Scientist: The target is the HopJ type III effector protein: MTLNKLTTITNLITQLRSTPDNIEFASVMQVISQFYTYTPTTFSNGLLLNAAGSNEGSCKIFYFAQLHELTELETLNLFGNFYRNDVLENPAGTDHGNIRNFILTGWSGVKFDGLALIRLS

The starting nanobody, numbered sequentially like the target, is: QVQLVESGGGLVQPGGSLRLSCAASGFTFSKAWMNWYRQVPGQGLEWVTSILRSGLAVYADSVKGRFTVSRDNPKSTVSLQMNSLKPEDTGVYYCMARTGTDPKDFHWGQGTQVTVSS

Predicted starting complex, target first:
């Protein structure tokens, strides 16, 4: 699957639900940047507090996934190989704290202090 | 106090099967990220498989298609069905529970020996 086939939000979510293993983090970042204005926003994820401007990929993905009411598994797959390889194949790892926290506490642990994404036009 | 107790190890011929079990206590089992590791003689710990609180199972390439992990939340147990065993599967198998993101939240059992030999 090429980057150009993930140029719309609908195409991304359809792909996420049918062939999630093909989702790449860079493609997700590109779709978000194309369709939303991003504002750095403080958010919590379980016990992990993310100050505005830190962990911006996680901020964007969690807010995007919340807007589109994605499941926890769908949300995790938006992280691409950071989730599928770095985290899942290394359960004792300490990297990617936001992915690892979300695996443990899911949506009940996520709270935003403001609007991280606003839809463009 | 967290406890993980592995059982079901033993001696088996190549091509045979074993089923390992890990009994857990002292934490909320249904929310834990459960894992199997093995210590192969002369090597470090090797990740074998995991099962997330959702029930999603993930396998190392070396065991994919031969091993099946499952969890029974009411009984606080995780199981590892090992089929088509090979001599290179010989080792001490450890159950590990991850209950948070810090190293202090990793909990290890004492292991059960699996020996694959004719």
């Amino acid at each position: 699957m090429t980057l150009n086939k993930l140029t719309t939000i609908t195409n991304l979510i359809t792909q996420l639900r049918s062939t999630p293993d093909n989702i790449e983090f860079a493609s997700v970042m590109q779709v978000i940047s194309q369709f939303y204005t991003y504002t750095p926003t403080t958010f919590s994820n379980g016990l992990l507090l993310n100050a505005a401007g830190s962990n911006e990929g996680s901020c964007k993905i969690f807010y995007f996934a919340q807007l589109h009411e994605l499941t926890e598994l769908e949300t995790l797959n938006l992280f691409g190989n950071f989730y599928r390889n770095d985290v899942l194949e290394n359960p004792a790892g300490t990297d990617h704290g936001n992915i690892r926290n979300f695996i443990l506490t899911g949506w009940s642990g996520v709270k935003f202090d403001g609007l991280a994404l606003i839809r463009l036009s | 106090q967290v406890q993980l107790v592995e059982s079901g190890g033993g001696l088996v011929q190549p091509g045979g099967s074993l089923r390992l079990s890990c009994a857990a206590s002292g934490f909320t089992f249904s929310k834990a990220w459960m894992n199997w590791y093995r210590q192969v003689p002369g090597q470090g710990l090797e990740w074998v498989t995991s099962i997330l609180r959702s029930g999603l199972a993930v396998y190392a390439d070396s065991v994919k298609g031969r091993f099946t992990v499952s969890r029974d939340n009411p009984k606080s147990t995780v199981s590892l069905q090992m089929n088509s065993l090979k001599p290179e599967d010989t080792g001490v198998y450890y159950c590990m529970a991850r209950t948070g993101t810090d190293p202090k939240d990793f909990h290890w059992g004492q292991g059960t020996q699996v020996t694959v030999s004719s």

All structures and binding effects here are model predictions, so experiments could show something different.

The first design changes serine 50 to arginine and arginine 53 to histidine, both in CDR2. What do the original residues touch, and how does it fare?

Colleague: Ser50 only grazes target Leu88 and Pro91. Arg53 forms a salt bridge with target Glu72, hydrogen bonds to the backbone of target Ile103 and Leu104, and packs against the latter. The design is predicted to bind far more weakly, with no reliable pose. Histidine is shorter and mostly neutral, so it probably cannot maintain that network, and arginine may crowd position 50.

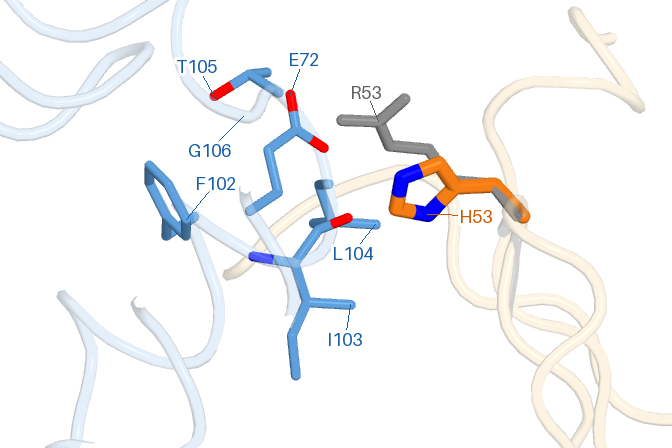
Arginine 53 to histidine, overlaid on the starting pose near target Glu72, Ile103 and Leu104, with the old side chain gray, the new one orange and target residues blue. Only one of the repeated predictions is pictured each time, with dashes for its possible hydrogen bonds; the text goes by what most predictions agree on, which may be fewer bonds.

Scientist: What about asparagine 35 to tyrosine in CDR1, with proline 103 to tyrosine in CDR3?

Colleague: Asn35 rests against target Pro91, while Pro103 has no steady contact. Computed binding goes down sharply, and the placement is uncertain. A large ring may not fit at 35, or losing proline may loosen CDR3.

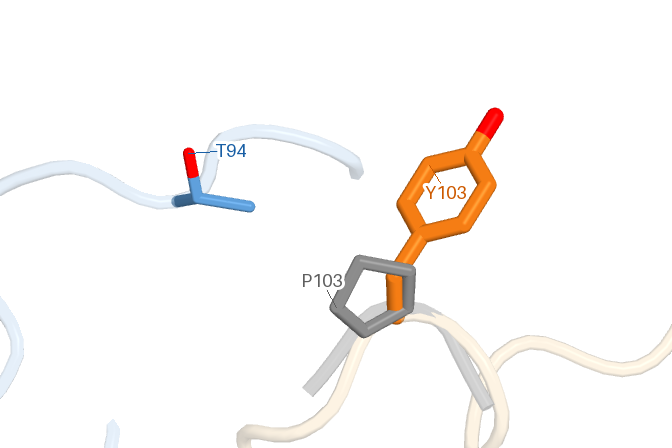
Proline 103 to tyrosine, overlaid on the starting pose near target Thr94.

Scientist: And lysine 31 to leucine in CDR1, with threonine 101 to isoleucine in CDR3?

Colleague: Lys31 brushes target Leu104, and Thr101 packs against target Asn101. Predicted binding is improved, so this becomes the parent sequence. Leu31 remains peripheral, but Ile101 adds target Leu48. Replacing a hydroxyl with hydrocarbon plausibly suits that nonpolar neighbor, though either substitution could contribute.

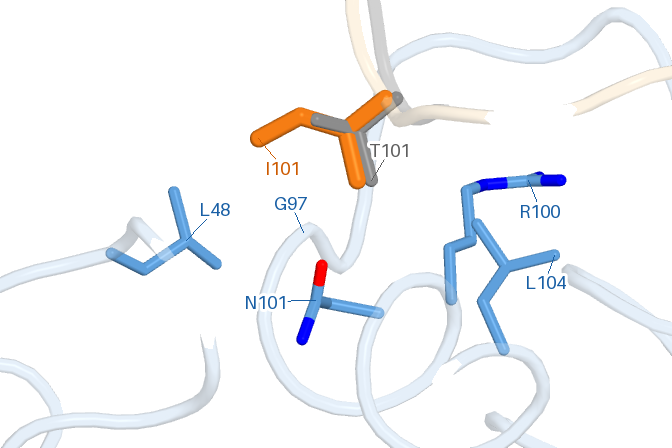
Threonine 101 to isoleucine, with target Leu48 and Asn101.

Scientist: Now take tryptophan 33 to tyrosine, arginine 98 to lysine, glycine 100 to methionine and isoleucine 101 to glutamine.

Colleague: Trp33 in CDR1 covers target Val87, Pro91, Arg100, Ile103 and Leu104. In CDR3, Arg98 hydrogen bonds to the backbone of target Pro91 and Gly93, Gly100 skims target Leu104, and Ile101 meets target Leu48 and Asn101. Predicted binding is greatly reduced, and no dependable complex emerges. The smaller ring and polar glutamine may both sacrifice hydrophobic packing.

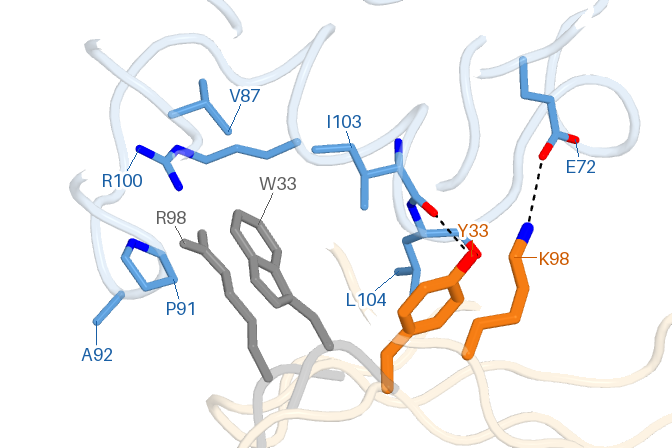
Tryptophan 33 to tyrosine and arginine 98 to lysine, with target Val87, Pro91, Arg100 and Ile103.

Scientist: How about asparagine 35 to alanine with arginine 98 to asparagine?

Colleague: Both original residues touch target Pro91, and Arg98 makes its backbone bonds close to the like-charged target Arg100. Computed binding drops steeply, without a trustworthy pose. Alanine may leave a gap, while asparagine may be too short for arginine's bonds and too polar to compensate through packing.

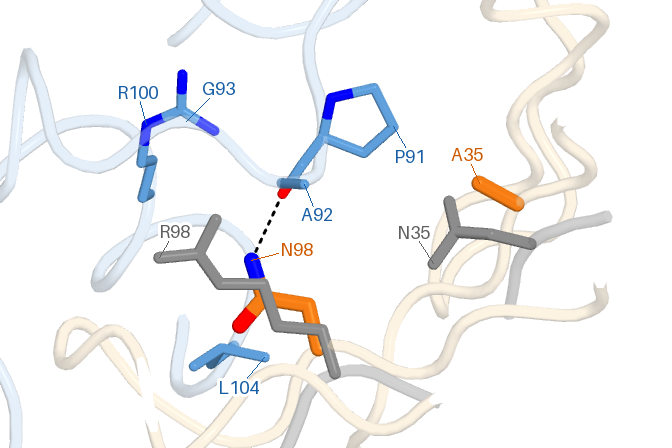
Arginine 98 to asparagine and asparagine 35 to alanine, with target Pro91, Gly93 and Arg100.

Scientist: What happens with arginine 98 to valine and phenylalanine 106 to arginine, both in CDR3?

Colleague: Arg98 has those same bonds, and Phe106 lies against target Ala92. This design is predicted to bind more tightly and becomes the parent sequence. Val98 packs against target Pro91 and Leu104. Arg106 takes over the backbone bonding, reaching target Pro91, Ala92 and Gly93, though it too sits near target Arg100. Binder Trp33 trades target Arg100 for Leu88, and binder Pro103 gains target Thr94. The pair seems to add nonpolar packing while preserving hydrogen bonds.

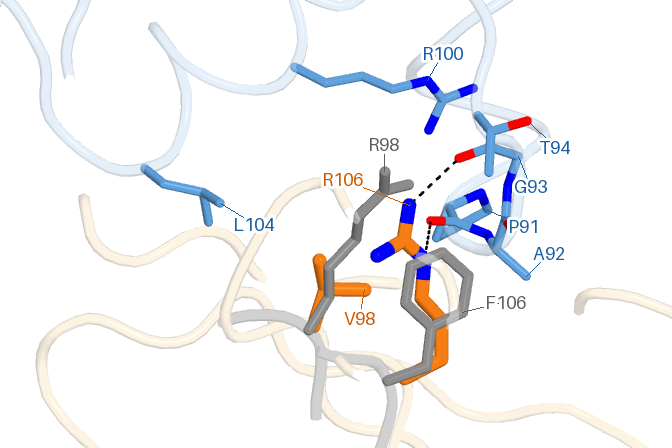
Phenylalanine 106 to arginine and arginine 98 to valine, with target Pro91, Ala92, Gly93 and Leu104.

Scientist: Next is leucine 56 to valine in CDR2, with arginine 106 to proline.

Colleague: Leu56 lightly touches target Leu73 and Tyr83, and Arg106 bonds to the target loop from Pro91 to Gly93. Predicted binding is much reduced, with no convincing pose. Proline cannot donate those bonds, offers little surface in exchange and may distort CDR3. Valine also shortens the reach at 56.

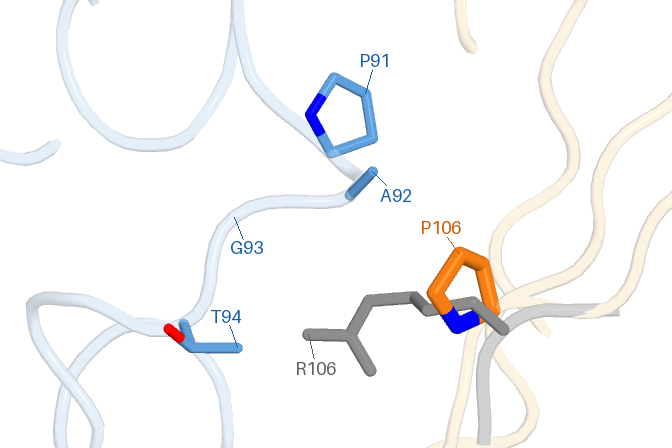
Arginine 106 to proline, overlaid on the parent's pose near target Pro91, Ala92 and Gly93.

Scientist: And glycine 100 to phenylalanine with isoleucine 101 to glutamate?

Colleague: Gly100 grazes target Leu104, while Ile101 now packs against target Leu48, Arg100 and Asn101. Computed binding goes far down, and the pose is unresolved. Glutamate might seem a partner for target Arg100, but it would put charge beside a leucine. The loop may also need glycine's flexibility.

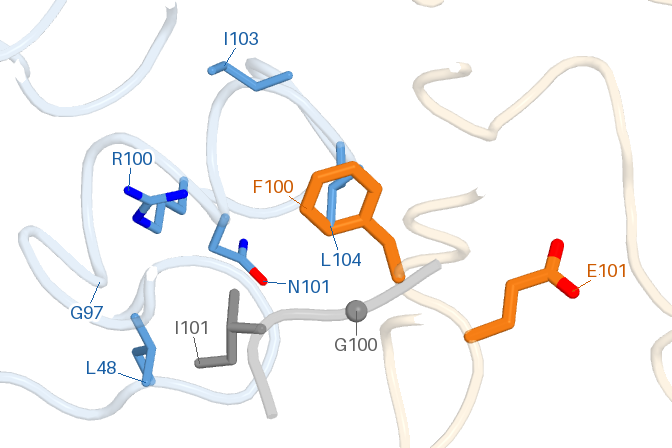
Isoleucine 101 to glutamate and glycine 100 to phenylalanine, overlaid on the parent's pose near target Leu48, Arg100 and Leu104.

Scientist: What of tryptophan 33 to leucine with leucine 56 to isoleucine?

Colleague: Trp33 spans target Val87, Leu88, Pro91 and Ile103, whereas Leu56 just reaches target Leu73 and Tyr83. The design is predicted to bind more weakly. Ile56 settles against target Leu73, but Leu33 only brushes target Pro91 and Leu104, and binder Leu52 loses target Ile103. Leucine is probably too small to cover this broad hydrophobic patch.

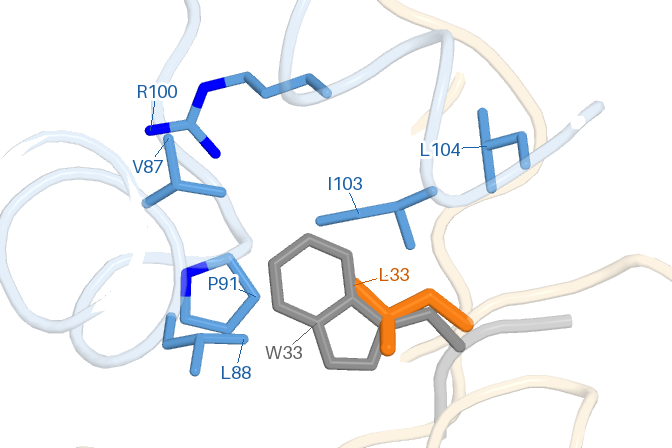
Tryptophan 33 to leucine, with target Val87, Leu88, Pro91 and Ile103.

Scientist: Consider serine 50 to threonine and isoleucine 101 to methionine.

Colleague: Ser50 sits loosely by target Leu88 and Pro91, and Ile101 contacts target Leu48, Arg100 and Asn101. Predicted binding is reduced. Thr50 gains a hydrogen bond to the backbone of target Leu88, while Met101 trades target Leu48 for Gly97. Binder Trp33, Leu52 and Arg53 each lose some packing, which may outweigh the new bond.

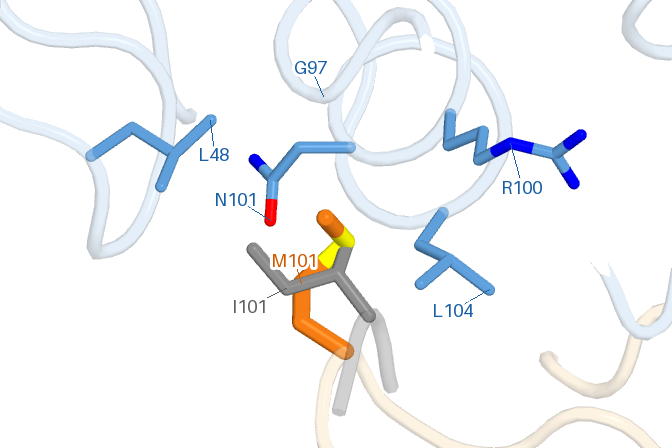
Isoleucine 101 to methionine, with target Leu48, Gly97, Arg100 and Asn101.

Scientist: How does leucine 52 to histidine in CDR2 do alongside glycine 100 to glutamate?

Colleague: Leu52 packs against target Leu88 and Ile103, and Gly100 skims target Leu104. Computed binding falls a long way. His52 keeps only target Ile103, and Glu100 makes glancing contacts. Binder Arg53 picks up target Thr105 but loses its bond to target Ile103, while binder Trp33 and Val98 lose packing. Polar groups at this hydrophobic surface probably cost desolvation for little return.

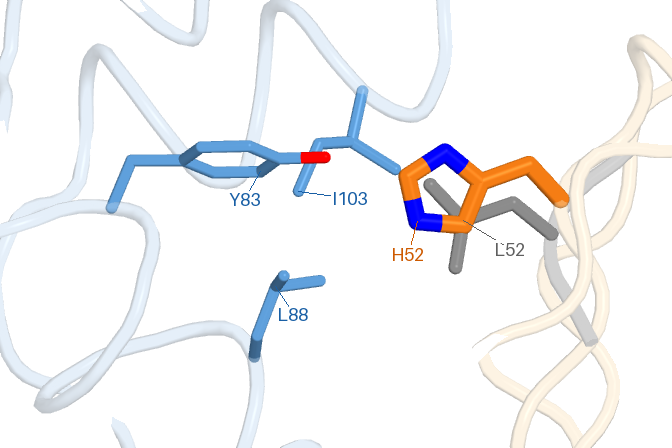
Leucine 52 to histidine, with target Tyr83, Leu88 and Ile103.

Scientist: And tryptophan 33 to isoleucine with proline 103 to glutamate?

Colleague: Trp33 covers the patch around target Val87 and Ile103, and Pro103 rests on target Thr94. The design is predicted to bind much more weakly and cannot be placed with confidence. Isoleucine likely underfills the patch, and glutamate may relax a useful bend in CDR3.

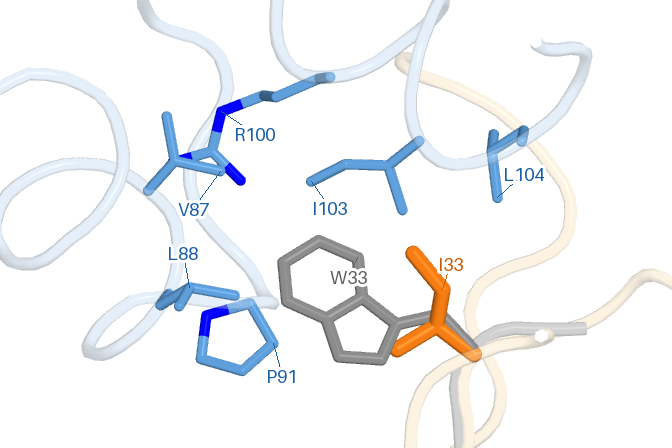
Tryptophan 33 to isoleucine, overlaid on the parent's pose near target Val87, Leu88, Pro91 and Ile103.

Scientist: This design combines serine 54 to threonine, leucine 56 to phenylalanine, valine 58 to alanine and arginine 106 to phenylalanine.

Colleague: In CDR2, Ser54 and Leu56 brush target Leu73, Leu56 also grazes target Tyr83, and Val58 packs against target Leu88. Arg106 holds its backbone bonds near target Arg100. Computed binding goes up, and all four substitutions enter the parent sequence. Phe56 packs against target Leu73, Ala58 retains target Leu88, and Thr54 grazes target Glu72. The restored Phe106 covers target Ala92 and Thr94. Aromatic packing and less charge repulsion may outweigh the lost bonds and binder Leu52's looser contact with target Ile103.

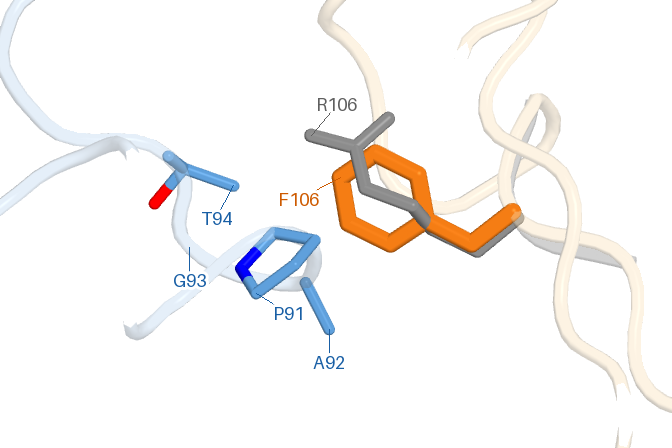
Arginine 106 to phenylalanine, with target Pro91, Ala92, Gly93 and Thr94.

Scientist: What about phenylalanine 56 to leucine, valine 98 to arginine, threonine 99 to isoleucine and aspartate 102 to serine?

Colleague: Phe56 meets target Leu73, and Val98 meets target Pro91 and Leu104. In CDR3, Thr99 grazes target Leu104 and Asp102 has no stable partner. Predicted binding is greatly reduced. Leu56 keeps its contact, and positions 99 and 102 gain nothing. Arg98 regains its backbone bonds but presses against target Arg100, and neighboring packing rearranges. Repulsion is a plausible cause, perhaps worsened by removing aspartate's negative charge.

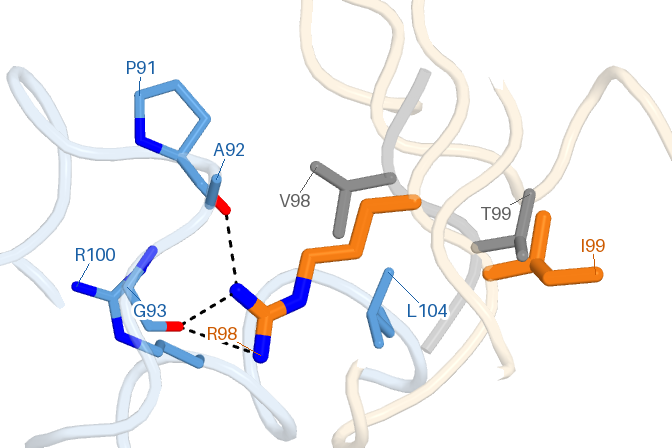
Valine 98 to arginine and threonine 99 to isoleucine, with target Pro91, Gly93, Arg100 and Leu104.

Scientist: Then asparagine 35 to arginine with isoleucine 101 to threonine?

Colleague: Asn35 touches target Pro91, and Ile101 touches target Leu48, Arg100 and Asn101. Computed binding drops heavily, leaving the pose in doubt. Threonine already gave a bound model in the starting design, so I suspect mainly the long, charged arginine beside target Pro91.

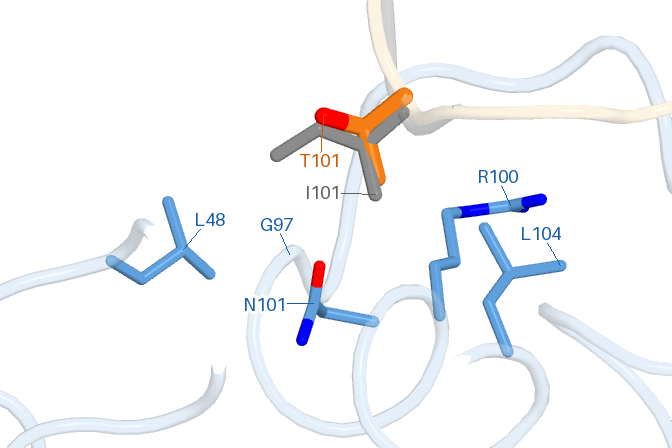
Isoleucine 101 to threonine, overlaid on the parent's pose near target Leu48, Arg100 and Asn101.

Scientist: Suppose we pair phenylalanine 56 to leucine with isoleucine 101 to phenylalanine.

Colleague: Phe56 lies on target Leu73, and Ile101 has those same three partners. This design is predicted to bind far more weakly. Leu56 still reaches target Leu73. Phe101 keeps target Asn101 but exchanges target Leu48 and Arg100 for Leu47, and binder Val98 loses target Leu104. Shape seems to matter at 101 as well as hydrophobicity, although the smaller residue at 56 may contribute.

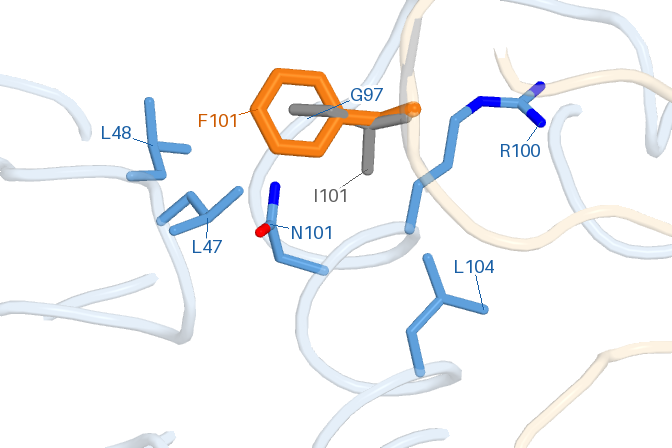
Isoleucine 101 to phenylalanine, with target Leu47, Leu48, Arg100 and Asn101.

Scientist: How about serine 50 to leucine, threonine 54 to isoleucine, valine 98 to isoleucine and isoleucine 101 to methionine?

Colleague: Ser50 and Thr54 make only light contacts. Val98 packs against target Pro91 and Leu104, and Ile101 against target Leu48, Arg100 and Asn101. Predicted binding is reduced. Leu50 gains target Leu88, and Ile54 gains target Glu72 and Leu73. However, Ile98 loses target Leu104, Met101 shifts off target Leu48, binder Arg53 loses a backbone bond, and binder Trp33 and Tyr37 lose packing. The added bulk may displace better contacts than it creates.

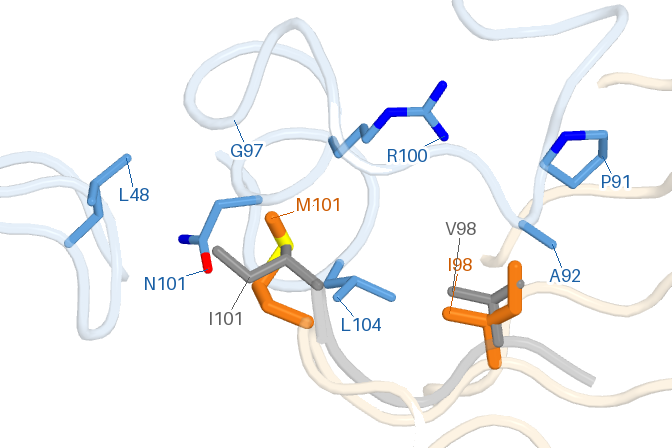
Isoleucine 101 to methionine and valine 98 to isoleucine, with target Leu48, Pro91, Arg100 and Leu104.

Scientist: And serine 50 to tyrosine with arginine 53 to lysine?

Colleague: Ser50 grazes target Leu88 and Pro91, while Arg53 links target Glu72 to the backbone of target Ile103 and Leu104. Computed binding goes down markedly. Lys53 keeps the salt bridge but loses the bond to target Ile103, consistent with its having one donor group. Tyr50 packs against both of serine's neighbors and bonds to the backbone of target Leu88, yet binder Trp33, Tyr37 and Trp47 all lose contacts, suggesting crowding.

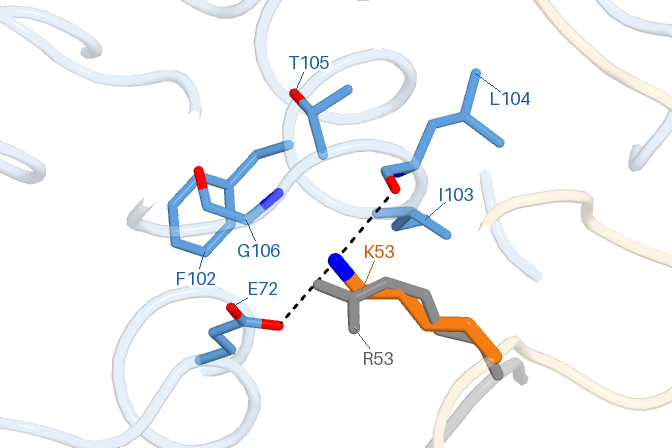
Arginine 53 to lysine, with target Glu72, Ile103 and Leu104.

Scientist: What follows from asparagine 35 to lysine, leucine 52 to proline, threonine 54 to serine and phenylalanine 106 to leucine?

Colleague: Asn35 contacts target Pro91, and Phe106 covers target Ala92 and Thr94. Leu52 now only skims target Tyr83, Leu88 and Ile103, and Thr54 brushes target Glu72. Predicted binding is far weaker, with no credible pose. Lysine may bury a charge and proline may bend CDR2, but the causes cannot be separated.

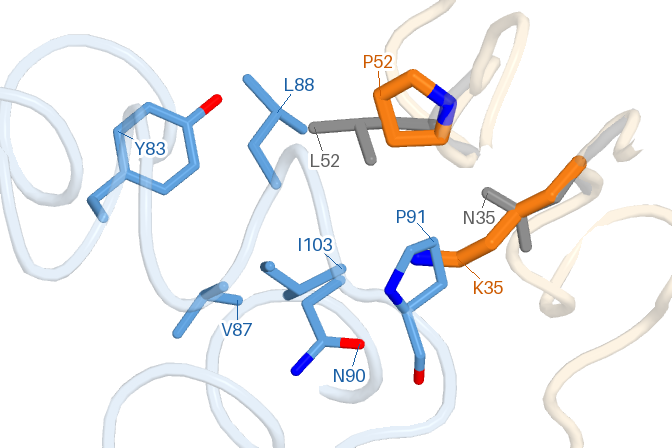
Asparagine 35 to lysine and leucine 52 to proline, overlaid on the parent's pose near target Leu88, Pro91 and Ile103.

Scientist: Which design is best overall?

Colleague: The current parent sequence, which differs from the start by Leu31, Thr54, Phe56, Ala58, Val98 and Ile101. It is predicted to bind far more tightly, and its interface is modelled with confidence.

Its sequence is: QVQLVESGGGLVQPGGSLRLSCAASGFTFSLAWMNWYRQVPGQGLEWVTSILRTGFAAYADSVKGRFTVSRDNPKSTVSLQMNSLKPEDTGVYYCMAVTGIDPKDFHWGQGTQVTVSS

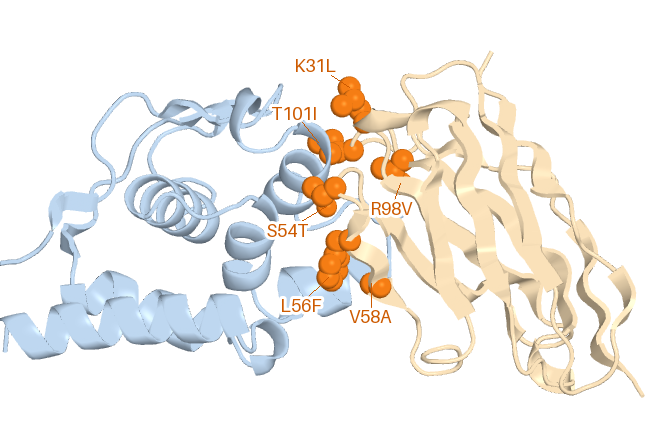
The final complex, with the target pale blue, the binder pale orange and side chains differing from the start as orange spheres.

Scientist: So what does this target want from a binder?

Colleague: Substitutions always came in groups, so individual roles are inferred. The predictions favor close nonpolar packing with one polar anchor, binder Arg53, which engages target Glu72 and the backbone of target Ile103 and Leu104. They favor tryptophan's broad ring at 33, over target Val87, Leu88, Pro91 and Ile103. Binder Asn35, Tyr37, Trp47, Met96 and a compact Val98 surround target Pro91. Branched Ile101 suits target Leu48, Phe56 suits target Leu73, and Phe106 and Pro103 cover the target loop at Ala92 and Thr94.

The predictions disfavor shrinking binder Trp33, replacing Asn35 or Arg53, enlarging Ser50 or Gly100, and introducing proline at 52 or 106. They also lean against positive charge near target Arg100 where nonpolar packing can serve. A new contact appears to help only when the surrounding ones survive.